The target is flavin reductase from Rhodobacterales.

Target sequence: MTEPSPKEFRDAMRAFVGNCSVITTGEGEAATGLIVTSAISLSAEPPLLLACINRSSSSWPVLKESGKFGWSSLGAAHQPVAERFSGFGGVKGPARYDGAEWETAVTGARLLTGAPTAFDCTVEEMIDRATHSILIGRVQAIRITEGAGALIYWNGAYRSLT

Starting minibinder: SLDNVQEYLEGLSLEEAAELVKAMKEEYDESLDDSTPEGRDLKKQIEEAEEMLKNGEKPSADELQALVDYIDFILIMPYGVSWFGEYLAQ

Structure prediction before any mutation:
């Protein structure tokens, strides 16, 4: 018996609704970040979050070295943020932050101003599995913006919910 | 290996970089098209790298990393898939 192929797996996952969030990390010239659709709560007490970070991402080594990150969910108006953090237009590193406003709380990691929810986190653990690391973050501060809607990724495209 | 992708990209010969970019183009042709802004942008980035290689110039590690980031996003952003990880395993 054989496992499903990578193509079979990818095709199945296109039907899964992805919540769009950005993981932000690094400072100065090292500042970077990526869009993810794997970010989810892990525990309320203690307050833990989980996301899967592609080890081939330019953000992976910066996240590991920094030991801290922001997790900002994306609202209905935030497709331009998602695009910059995915690399649309060749955007990389600190330029990913352009065109939006950012704030900090406890760790110094940047949080998207106006995000439906944003979490300032320390890295509690990164667990390598195949092509990804499971990122476990401990939440240090929370920001909430009501009425921002949501941005999802489904069937290869962004969709907004209001 | 995935332990240090930037160092791997820095260490590619011109021929190895050309093989990587060719593999990206093949994946683009098989799985994507230019009907969306994202597809057109990825195609443009791949073509820019192809033009450098035709001129005997290796794209920088930063430029190759940006392509890796973007092709991995476009093909399937979520759920444990990494086109580049699969490429390296070959």

All structures and binding effects described here are computed predictions, not measurements.

Does P78A, in the binder's helix 4, cost any affinity relative to the starting design? No, predicted affinity is about the same. Proline rests against target T37, whereas alanine only grazes I35, V36 and T37. The binder's M77 gains a backbone hydrogen bond to target T37, which may compensate. The starting design remains the baseline.

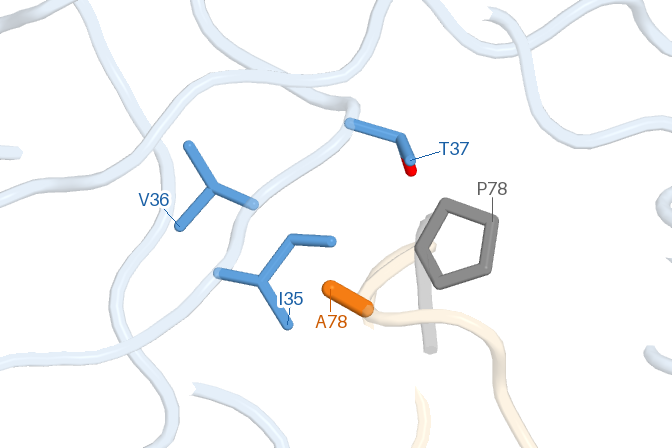
P78A beside target I35, V36 and T37, with the old side chain gray, the new one orange and target residues blue. Only one of the repeated predictions is pictured each time, with dashes for its possible hydrogen bonds; only those that persist from model to model count as bonds in the text.

What should we expect from D41S, in helix 3? Better predicted binding, making this the new baseline. Both side chains lie against target F88 and hydrogen-bond to the backbone of G89, so the contacts don't explain the gain.

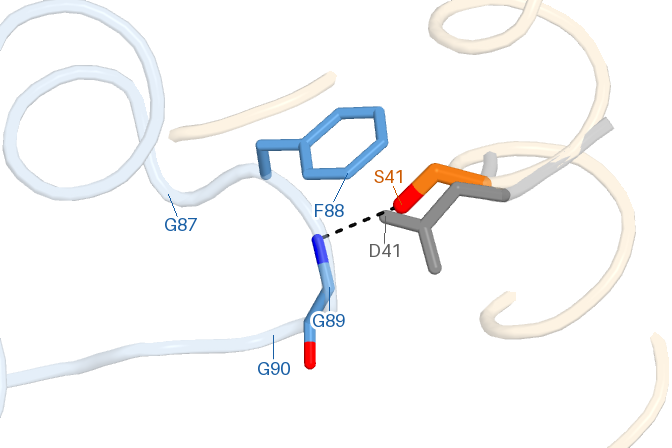
D41S beside the target loop from G87 to G90.

Does P37H+F73S strengthen, weaken or preserve binding? It strengthens it, by this estimate, and both changes join the baseline. In helix 3, histidine keeps proline's contact with target F88 and adds a hydrogen bond to E83. In helix 4, serine gives up phenylalanine's contacts with target I35 and Y153 but stays against S86, hydrogen-bonding to its backbone. The backbone of binder I74 also bonds to target Y153. These polar links may help, though neither change can be credited alone.

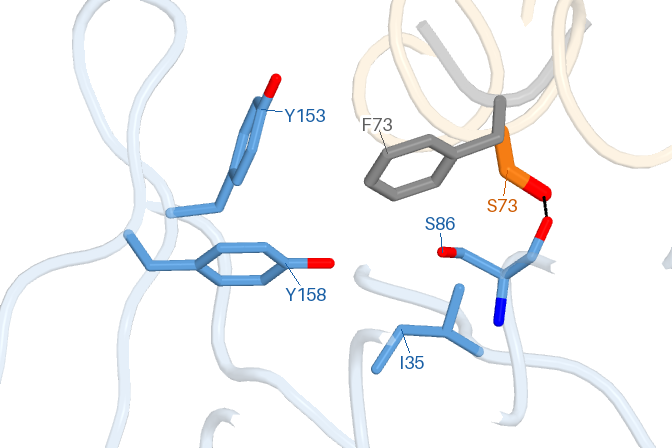
F73S with target I35, S86, Y153 and Y158.

Which way does S82T, in the loop after helix 4, shift affinity? Downward, the prediction says, so serine stays. Threonine swaps a hydrogen bond to target N54 for one to S56, and touches H132 as well as T131. Binder H37 and E38 also lose their packing against target E83. The extra methyl group may nudge the binder out of register.

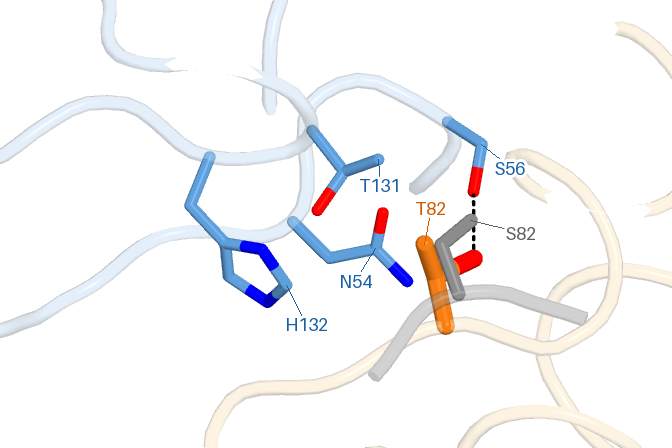
S82T among target N54, S56, T131 and H132.

Is it true that Q45H, in helix 3, binds more poorly than the baseline? Yes, as modelled, and it is dropped. Glutamine skims target G87, G89 and G90, while histidine settles against G89, and binder Y79 loses contact with target R14. Pressing a ring against this glycine-rich loop may disturb the fit elsewhere.

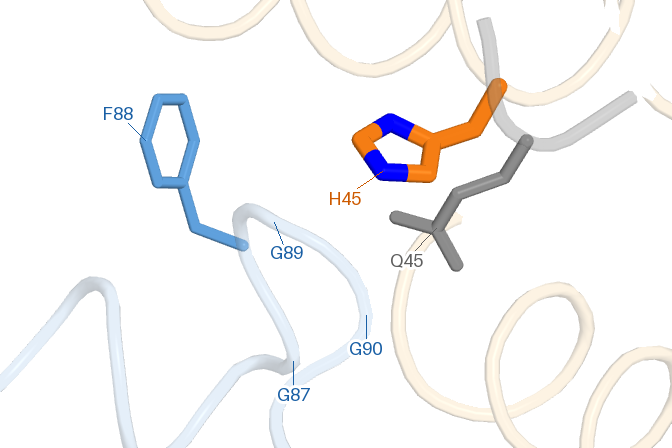
Q45H next to target G87, F88, G89 and G90.

Does Q65N+Y79Q retain less affinity than the baseline? Yes, far less is predicted, and the pair is rejected. Both positions lie in helix 4. Q65 hydrogen-bonds to the backbone of target S56 and touches S58, while Y79 meets target R10, M13, R14 and Y153 and bonds to the G156 backbone. The variant cannot be placed reliably on the target. Shorter reach at 65, the missing ring at 79, or both could be responsible.

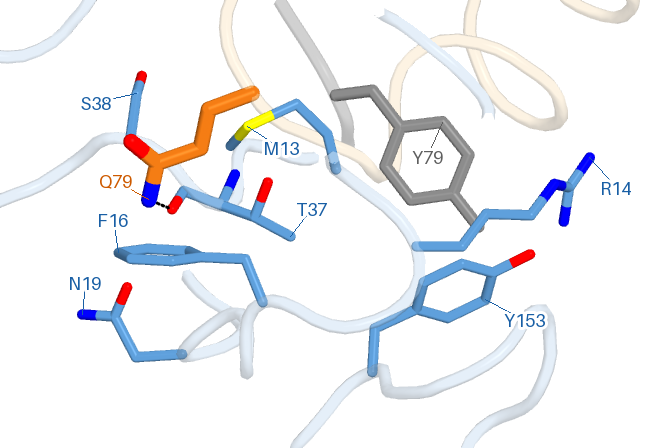
Y79Q with target residues including M13, R14, F16 and Y153.

What is the expected effect of S82Y? Much weaker binding, so the baseline stands. The loop serine hydrogen-bonds to target N54 and sits against T131, but with tyrosine no convincing complex emerges. Taken with S82T, this suggests a site with little room for anything larger than serine.

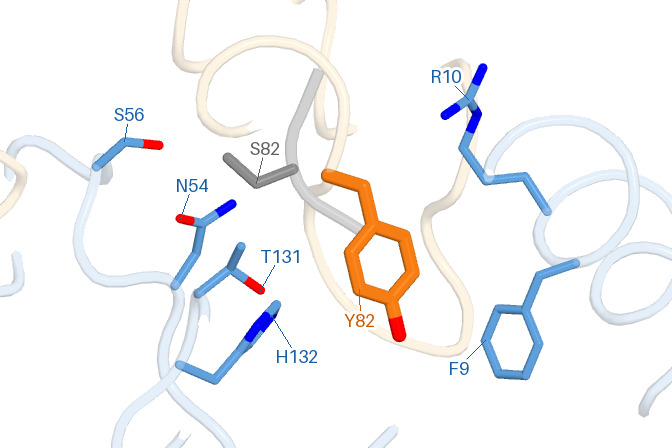
S82Y with target residues including N54, S56, T131 and H132.

Is binding strengthened, weakened or preserved by D72L, in helix 4? Greatly weakened, by this estimate, and aspartate is kept. It hydrogen-bonds to target N54 and S56, which leucine's hydrocarbon side chain cannot do. The variant's position on the target is uncertain, but leaving those polar partners unsatisfied is a plausible cause.

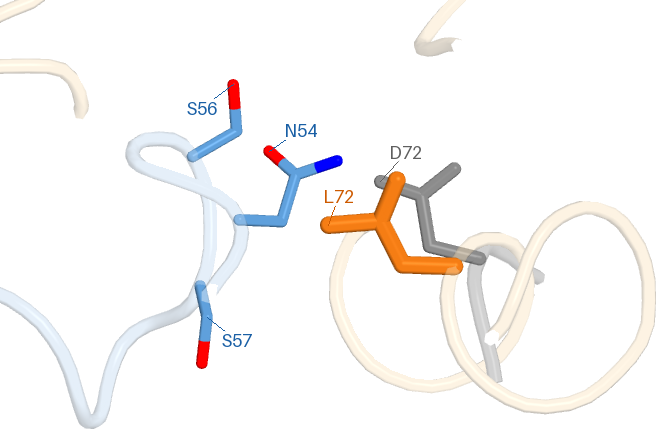
D72L facing target N54, S56 and S57.

Where does V5G, in helix 1, send affinity? Sharply downward in the prediction, so valine stays. It leans on target S56, and the glycine variant has no dependable binding arrangement. Besides removing that contact, glycine may loosen the helix and the binder's own fold.

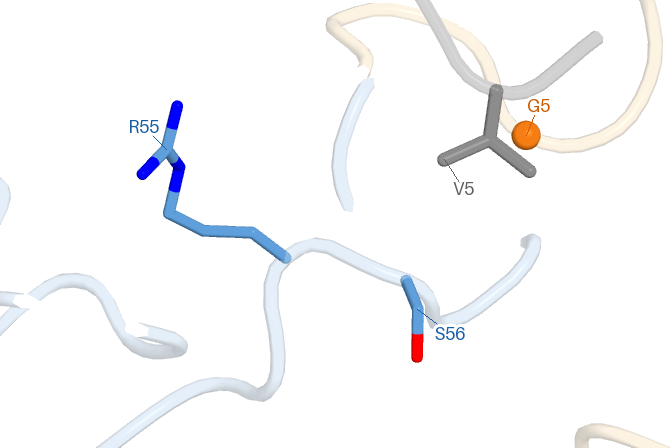
V5G near target R55 and S56.

Would Q45N+Y70D bind more poorly than the baseline? Yes, far more poorly as computed, and neither change is kept. Q45 only brushes the target's glycine-rich loop, whereas Y70, in helix 4, lies across target S86, G87 and F88. No trustworthy complex is predicted for the variant. Replacing that aromatic cover with a charge could be costly, but this step doesn't separate the two changes.

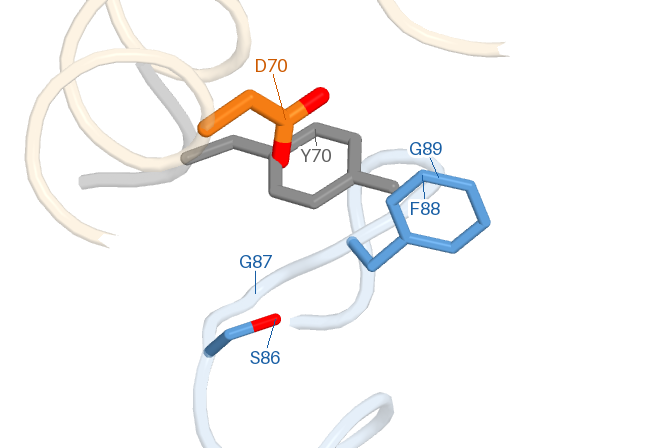
Y70D beside target S86, G87, F88 and G89.

Does E86S, in helix 5, give up affinity? No, predicted affinity is about level, and the baseline is unchanged. Glutamate touches target P6 and forms a salt bridge with R10, while serine finds no lasting partner. Binder H37 and E38 also stop nestling against target E83. The salt bridge seems dispensable, perhaps because water competes for both charges.

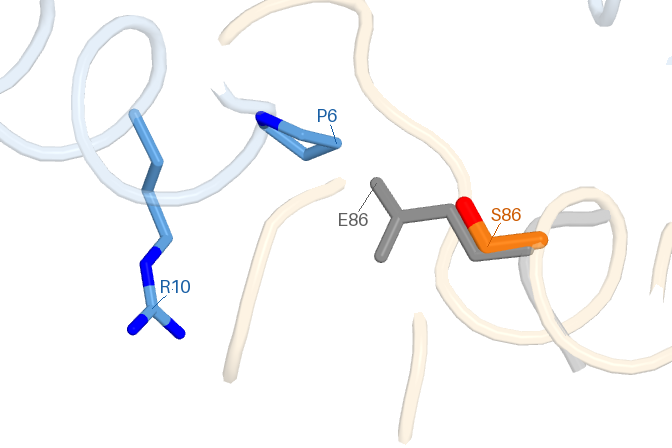
E86S with target P6 and R10.

What is I76V, in helix 4, expected to do to binding? Very little, so isoleucine stays. Valine makes firmer contact with target R10 than isoleucine does, but binder Y79 loses its contact with target R14. The two effects may cancel.

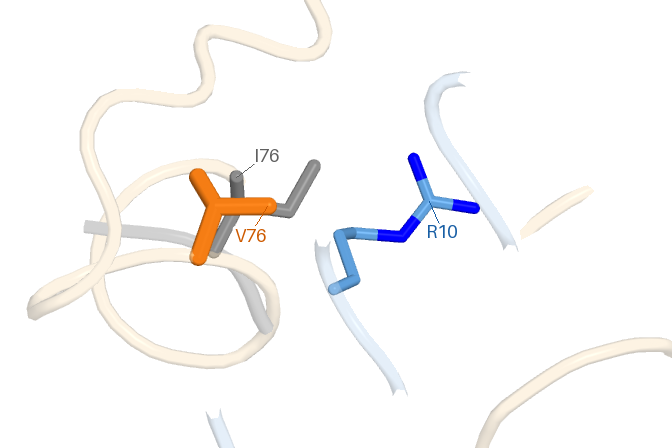
I76V next to target R10.

Does S41D+P78A tighten, loosen or preserve binding? It tightens it greatly, by this estimate, and becomes the baseline. The restored aspartate meets target F88 and the G89 backbone just as serine does. Alanine gives up proline's backbone hydrogen bond to target T37 and its contact with that residue, and sits only lightly against M13, R14 and Y153. Binder E38 gains contact and a hydrogen bond with target Y158. Meanwhile, binder S73 and I74 lose their hydrogen bonds to the target, and H37 fits less closely against target E83.

Earlier, P78A alone was neutral and serine beat aspartate at 41, so the surrounding sequence appears to matter. Removing a helical proline might let the binder settle differently now that H37 and S73 are present, but neither change is isolated in this setting.

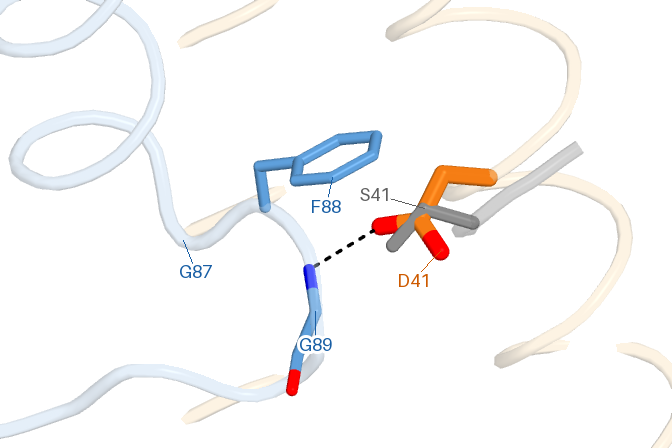
S41D beside target G87, F88 and G89.

In which direction does H37W+G85S move affinity? Downward, as predicted, and the pair is set aside. Tryptophan keeps the contact with target F88 but loses histidine's hydrogen bond to E83. In helix 5, glycine hardly reaches target S56 and T131, while serine rests on T131. Added bulk at either position could be the problem.

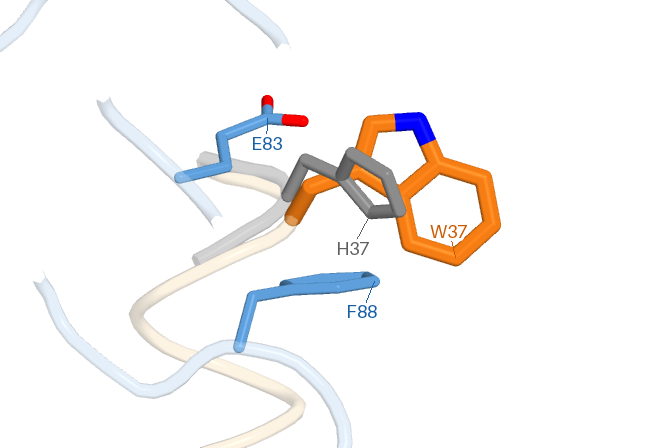
H37W with target E83 and F88.

Is E38R, in helix 3, a poorer binder than the baseline? Yes, in the model, so glutamate stays. Although it sits near the like charge of target E83, glutamate hydrogen-bonds to S86 and Y158. Arginine bonds instead to target Y153 and the G156 backbone, and binder V5 regains contact with target S56. The original hydrogen bonds seem to be worth more than relief from the repulsion.

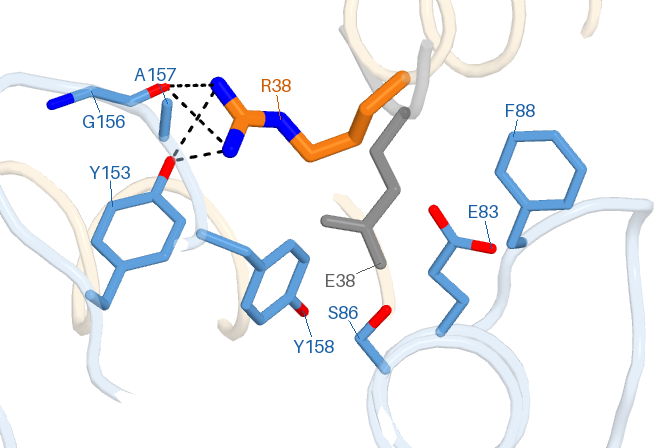
E38R with target residues including E83, S86, Y153, G156 and Y158.

Does H37Y hold less affinity than the baseline? No, about the same is predicted, and histidine is kept. Tyrosine lies against target F88 without the hydrogen bond to E83. That bond therefore looks optional, and its loss alone is unlikely to explain the result for H37W+G85S.

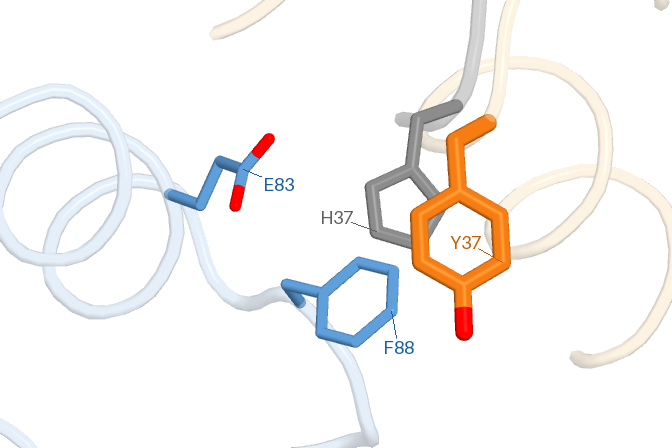
H37Y with target E83 and F88.

The best design overall carries P37H+F73S+P78A, with position 41 back at its original aspartate, and is predicted to bind far better than the start.

Final sequence: SLDNVQEYLEGLSLEEAAELVKAMKEEYDESLDDSTHEGRDLKKQIEEAEEMLKNGEKPSADELQALVDYIDSILIMAYGVSWFGEYLAQ

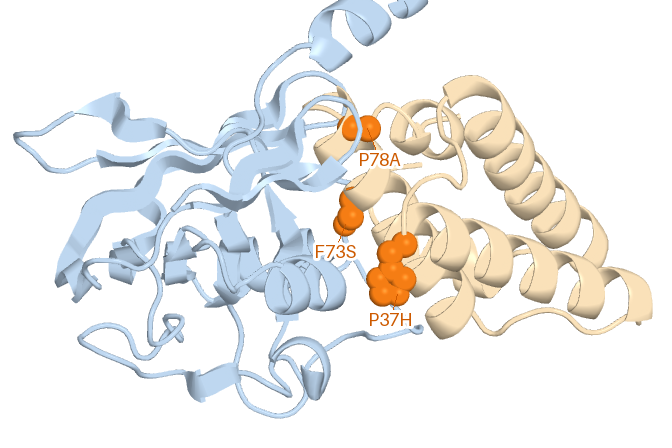
The final complex, with the target pale blue, the binder pale orange and side chains that differ from the start as orange spheres.

So what does this target want? The predictions favor a helix 4 that combines polar and aromatic contacts. Binder Q65, D69 and D72 supply hydrogen bonds to the target's N54 to S58 loop, and D69 forms a salt bridge with target R96. Binder Y70 covers target S86 to F88, Y79 lies against target R10 and R14, and M77 offers a nonpolar surface to target I35, Y153 and Y158. Small residues at binder positions 73 and 78 do well in the final combination.

In helix 3, the predictions favor histidine or tyrosine at 37 against target F88, and glutamate at 38 reaching target S86 and Y158. Binder positions 76 and 86 tolerate the changes tried.

They argue against enlarging binder S82, or placing leucine at 72, glycine at 5, histidine at 45 or arginine at 38. Both paired changes that remove an interface tyrosine also fare badly, so those rings are safest kept. Positions 41 and 78 are best judged in combination, since their predicted effects depend on the rest of the binder.